User: Which surface of the target, a VOC family protein from Pseudomonadota, does this nanobody cover?

Target: MIHHFSIPARDPAAVAAVLAEMIGGRAFRFPGPLPGAAMAVSGDPHGTMIEVYPDSVAMARGEGDEPVSYIPVPTDDRCMPFHALLSVPLDCAAIEAVGNRAGWRTRLFGRAAPGLPPVFHVIEVWVENRILLEVVPADLIGVYETYMQFERMDALHLSL

Starting nanobody: QVQLQESGGGLVQPGGSLRLSCAASGYISSYASTNWVRQAPGEGREWVSGIFLPGGSKYYADSVKGRFTIARDNVKNTLYLLMDSLKSDDTAVYYCARNDPGSFLLDFFDYWGQGTQVTVSS

Predicted complex (target, then binder):
Amino acid sequence: MIHHFSIPARDPAAVAAVLAEMIGGRAFRFPGPLPGAAMAVSGDPHGTMIEVYPDSVAMARGEGDEPVSYIPVPTDDRCMPFHALLSVPLDCAAIEAVGNRAGWRTRLFGRAAPGLPPVFHVIEVWVENRILLEVVPADLIGVYETYMQFERMDALHLSL
Amino acid sequence: QVQLQESGGGLVQPGGSLRLSCAASGYISSYASTNWVRQAPGEGREWVSGIFLPGGSKYYADSVKGRFTIARDNVKNTLYLLMDSLKSDDTAVYYCARNDPGSFLLDFFDYWGQGTQVTVSS
């Protein structure tokens, strides 16, 4: 039950608008302390949403009783290992159409251990061609949900 | 109801070729996987090859890569397995199998045909 996360963007409002279309929601300004931040709100009963911050800032921990702060950072195009998977109320063709109109690399790939056939498929959506979101039609997410269970992970000997 | 019926099995000499067919009836999810699975005598089931219907991506077990070709006729709703350079250890009952949400893992397959025997013997 992840309720929200944030991603950086060169153009937060534009990214939030594309993500809102993809998740069947609406884009809003984010009401936090950082000017230019936006959010794509899903409209689901849990308040699921994606925050989009300018890529010129980062979060830093506060000192003592102070909460998180926002510090300037250089912008760059470095890849990062952070990504998320989300299901959306669009089919594969519609997801690809939304991403392609935005100029983002958007393509279907299987996910598998080496030498094995895919367990499930995702559409890789590369937000501004930098940040990976794995996007899956709601009608297809059942494979992932059936696979990602304790009993399966135990049978694969993956418990730490 | 989804029904799968295999055909095209038979006896063939080593190095020979055979084409299997699987006719499907009933509703087919646009997200389905459609697959060939084999079971040799006294052995467990082995996934052979499959197609993920969105985009038509094709996958093969290492044991058959370069020798077997999977194909689908969307109009006839028929899955094929073209088997070339057959070896004696390809002898098995070959099943058509499907998972409507599109996994290729054997324990996910919802629908199975009755099987067709392939025997490779000199």

Advisor: It covers a largely nonpolar patch made of loop residues P117 and P118, strand residues L108, V119 and H121, and helical residues including L140, V143 and Y147. The target's charged D139 and R152 also take part. Numbering is sequential along each chain and follows no antibody scheme. All structures and binding effects here are computed, with none tested by experiment.

User: How does Y31W+S103Y fare?

Advisor: It is predicted to bind worse, so the start remains the working design. There, Y31 in CDR1 rests against the target's D139 and L140, while S103 in CDR3 hydrogen-bonds to the target's V119 backbone. Both replacements add bulk, but the variant has no reliable pose to show whether either causes crowding.

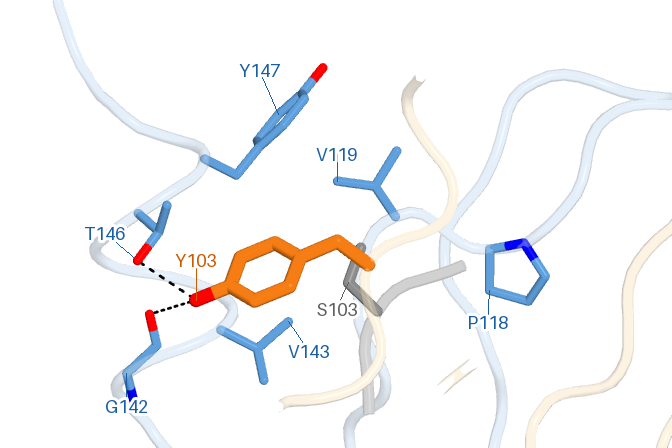
S103Y near target V119, V143 and Y147, with the old side chain gray, the new one orange and target residues blue. These views use one predicted model apiece and draw its polar contacts as dashes; the text follows the consensus of the predictions, so the two can differ.

User: What about Y31K+L105F?

Advisor: Predicted binding is again worse than the start's. Lysine removes the ring at 31, and phenylalanine enlarges a CDR3 residue lying against target V119 and Y147. The new contacts are uncertain, and neither mutation can be singled out.

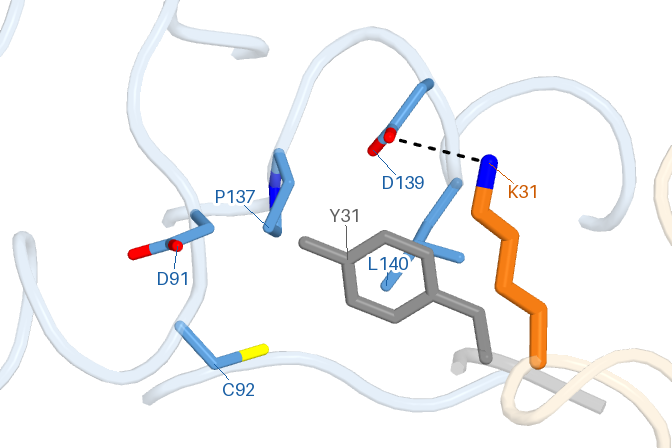
Y31K beside target D91, D139 and L140.

User: And G102L?

Advisor: This variant is also expected to bind worse. The CDR3 glycine only grazes target H121 and V143. Leucine may lack room or alter the loop's shape, though no dependable pose confirms either idea.

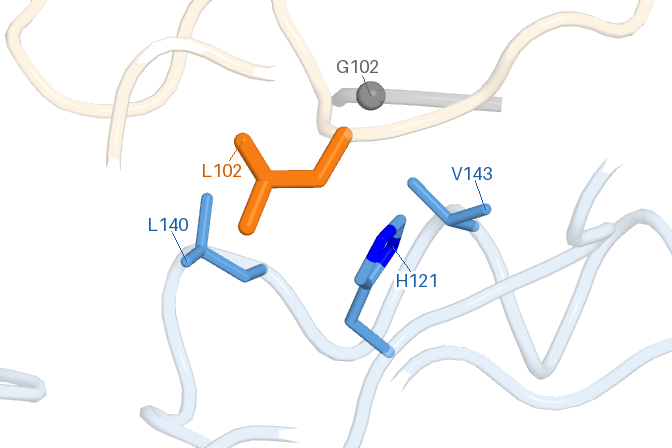
G102L with target H121, L140 and V143.

User: What does F104L do?

Advisor: It is predicted to bind better and becomes the working design. In CDR3, F104 touches target P117, P118 and H121. Leucine keeps the P117 packing and a hydrogen bond between its backbone and that of P118, but gives up the rest. The binder's F52 also loses target L140, so the contacts do not explain the gain.

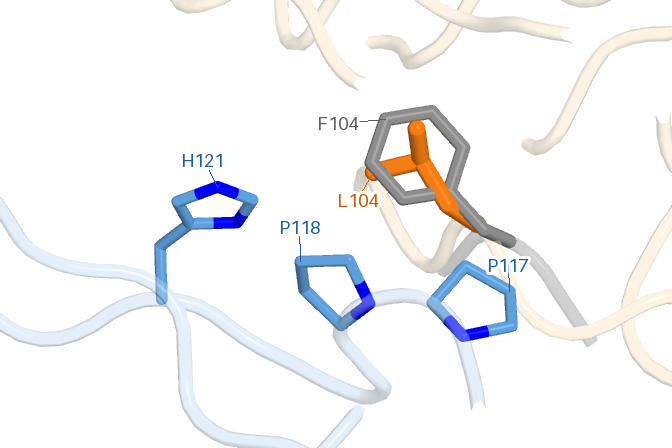
F104L beside target P117, P118 and H121.

User: How does Y59L+G102S compare?

Advisor: Modelled binding is far worse. Y59 in CDR2 lies against target P118 and H121 and hydrogen-bonds to the histidine, which a leucine side chain cannot do. Serine may also restrict the loop at 102, but with the pose unresolved, both explanations are inferences.

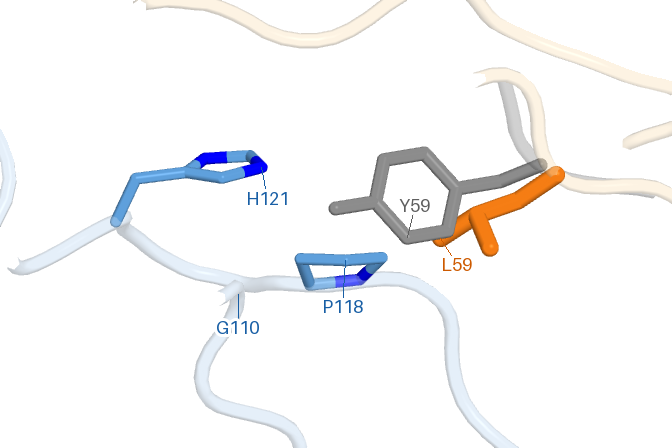
Y59L overlaid on the earlier design's pose, with target G110, P118 and H121.

User: And Y59R+S103Y?

Advisor: This pair, too, is predicted to bind far worse. It replaces two residues that hydrogen-bond to the target, at H121 and the V119 backbone. A flexible, charged arginine and a bulky tyrosine may be poor substitutes, although their placement is uncertain.

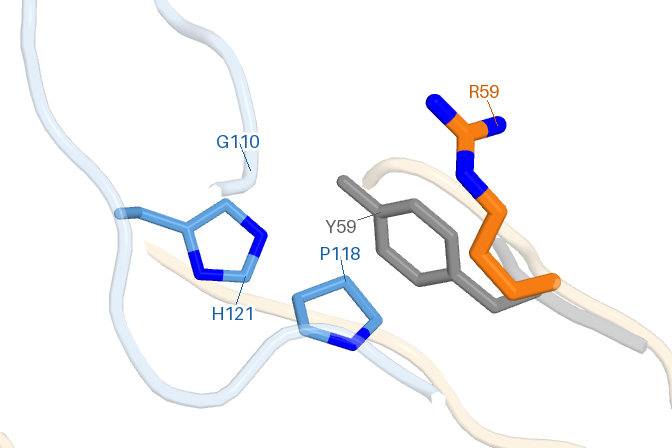
Y59R overlaid on the earlier design's pose, near target G110, P118 and H121.

User: What happens with S30K?

Advisor: Predicted binding is about the same, and the mutation is not kept. S30 in CDR1 has no lasting contact, whereas lysine forms a salt bridge with target D91. The cost of shedding water and ordering the lysine may cancel the attraction.

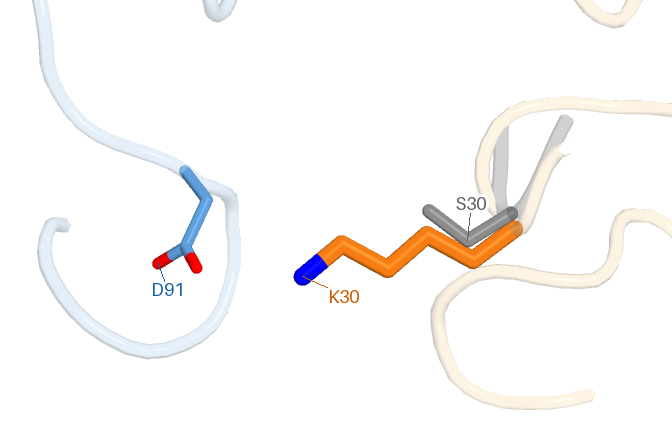
S30K and target D91.

User: What about Y31K by itself?

Advisor: It is expected to bind far worse. No trustworthy pose emerges, but this single mutation suggests that tyrosine's broad packing against target D139 and L140 is worth more than a positive charge near the aspartate.

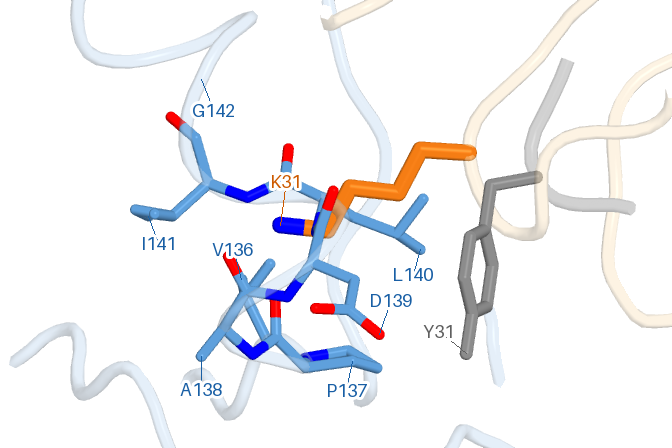
Y31K overlaid on the earlier design's pose, beside target P137, D139 and L140.

User: How about L104F+L105V?

Advisor: The prediction is far worse binding. This restores the less favored phenylalanine at 104 and shortens L105, which now touches target P117 and V119. Valine might not reach them, but there is no firm pose, and its own effect is not isolated.

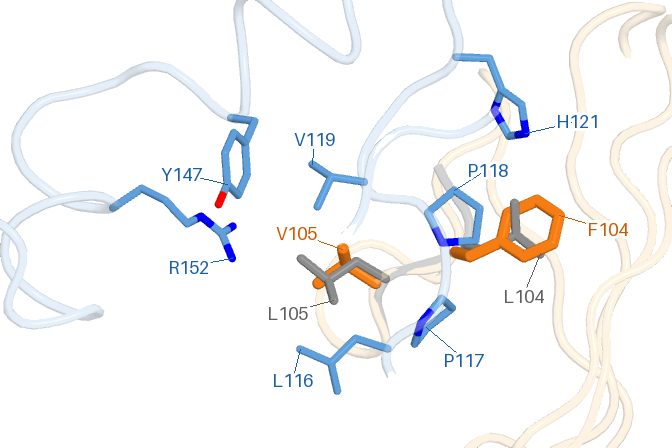
L104F+L105V with target P117, P118, V119 and Y147.

User: And G55L+G102S?

Advisor: Computed binding is far worse here as well. G55 in CDR2 just brushes target L108, as G102 does H121 and V143. Glycine permits tight turns and close approaches, so either replacement could disturb a loop. The variant cannot be placed reliably enough to tell.

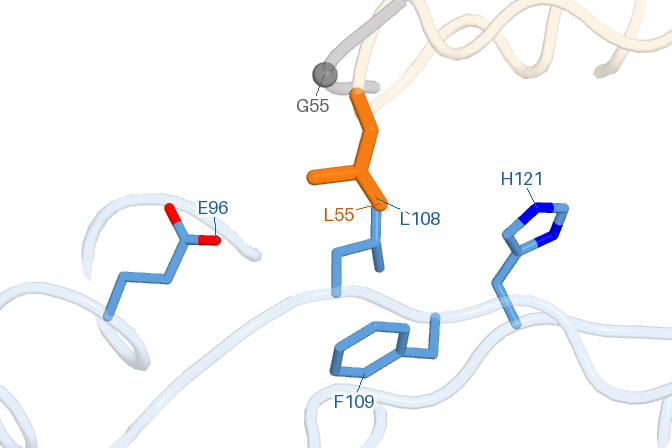
G55L overlaid on the earlier design's pose, near target L108, F109 and H121.

User: What does S103I+D107Q do?

Advisor: It is predicted to bind far worse. Isoleucine removes the serine hydroxyl beside the target's V119 backbone, and glutamine removes the charge that lets D107 in CDR3 form a salt bridge with target R152. Either loss could matter, and the resulting pose is unclear.

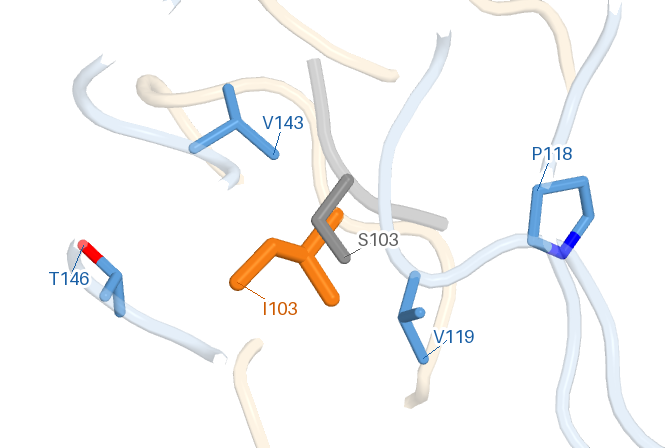
S103I among target P118, V119, V143 and T146.

User: How does S57L+P101L fare?

Advisor: It is predicted to bind far better, and both mutations join F104L in the working design. In CDR2, S57 scarcely reaches target L108, while leucine packs against it. In CDR3, L101 keeps proline's contact with target V143 and adds G142. The binder's Y31 also gains target P137. Fuller coverage of nonpolar surface is a plausible reason, though neither mutation can take sole credit.

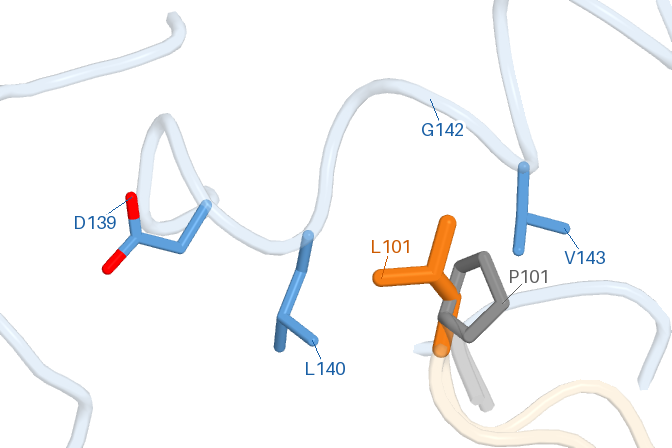
P101L beside target L140, G142 and V143.

User: What about Y31M+L104Q?

Advisor: Against the updated working design, modelled binding is worse. M31 holds target L140 but loses P137 and D139. Q104 keeps the packing and backbone bond with target P118 but loses P117. A new contact between binder P54 and target C92 apparently does not compensate.

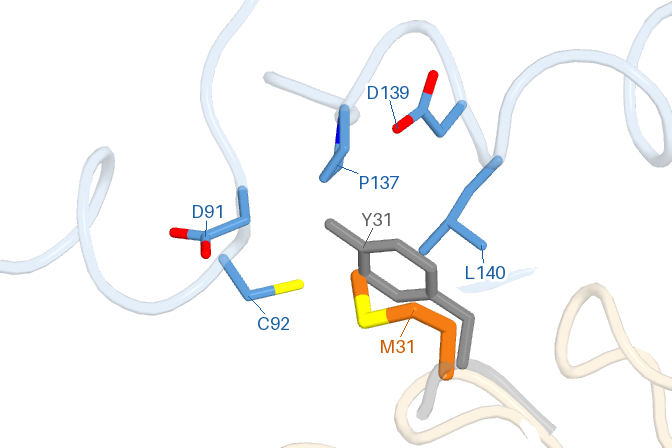
Y31M with target C92, P137, D139 and L140.

User: And F52V?

Advisor: Far worse binding is predicted. The CDR2 phenylalanine spans target L108 and H121, while valine reaches only H121. The binder's Y31 also loses target P137 and D139, although the G102 backbone gains a hydrogen bond to H121. The large ring may therefore help seat neighboring parts of the binder.

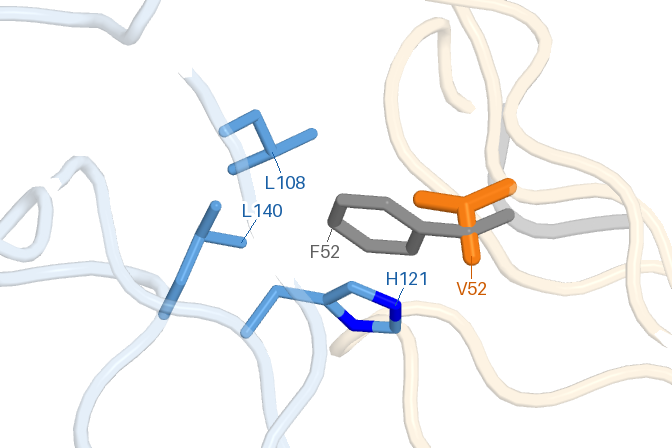
F52V near target L108, H121 and L140.

User: What happens with Y59F?

Advisor: The variant is expected to bind worse. Phenylalanine still meets target P118 but loses both the hydrogen bond and the packing with H121. Since only the hydroxyl is removed, that group probably helps anchor the ring.

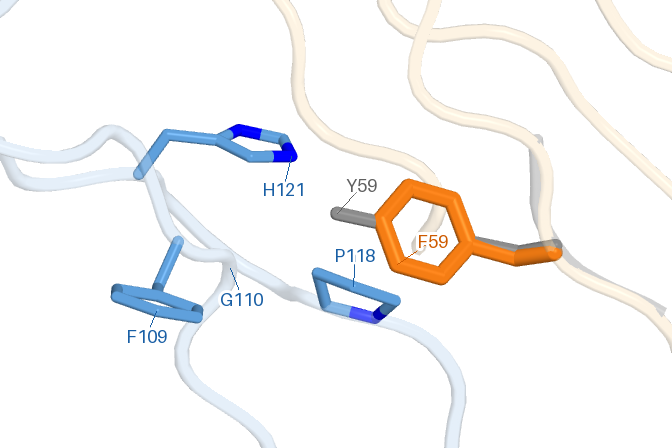
Y59F beside target G110, P118 and H121.

User: How about L104M?

Advisor: Predicted binding is better, so methionine enters the working design. Like leucine in this background, it packs against target P117 and P118 and keeps the backbone bond to P118. The unchanged contacts offer no explanation, though a flexible, unbranched side chain may fit the prolines more closely.

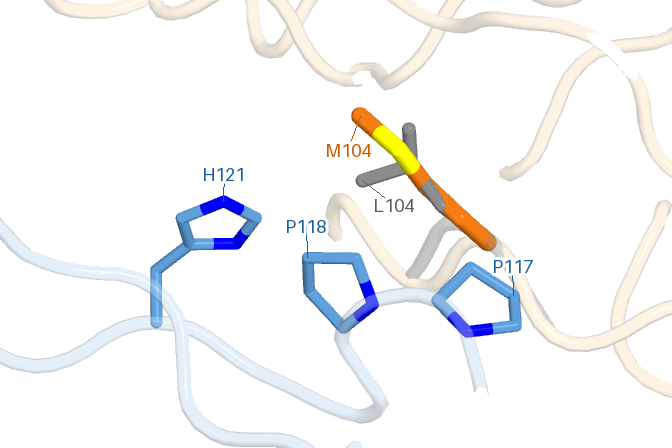
L104M with target P117, P118 and H121.

User: Which design comes out best overall?

Advisor: The one carrying S57L+P101L+F104M relative to the start. It is predicted to bind far better than the start, with a confidently modelled interface.

Its sequence: QVQLQESGGGLVQPGGSLRLSCAASGYISSYASTNWVRQAPGEGREWVSGIFLPGGLKYYADSVKGRFTIARDNVKNTLYLLMDSLKSDDTAVYYCARNDLGSMLLDFFDYWGQGTQVTVSS

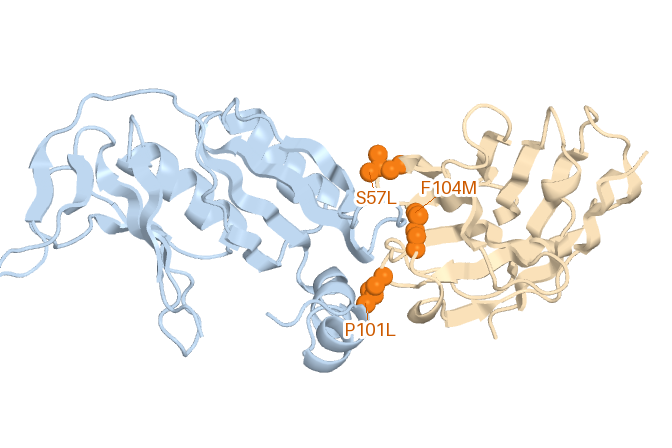
The whole final complex, with the target pale blue, the binder pale orange and side chains that differ from the start as orange spheres.

User: What does this target want from a binder?

Advisor: The predictions favor broad nonpolar coverage. On the binder, that means leucines at 57 and 101, assessed only together, against target L108 and the helical surface around V143. At 104, facing the target's two prolines, methionine is favored over leucine, and leucine over phenylalanine. The rings of Y31 and F52 appear worth keeping, as does Y59 with its hydroxyl, which in the final model hydrogen-bonds to target H121 and the G110 backbone.

The favored design also retains CDR3's polar links, from G102 to target H121, S103 to the V119 backbone and D107 to R152, along with L105 against target V119 and Y147. Evidence for the last three comes only from paired mutations. The binder's W47 and F108 add packing but are never varied.

The predictions argue against lysine at 31, valine at 52, losing the hydroxyl at 59 and adding bulk at 102, and more tentatively against bulk at 103. An extra salt bridge from position 30 brings no predicted benefit.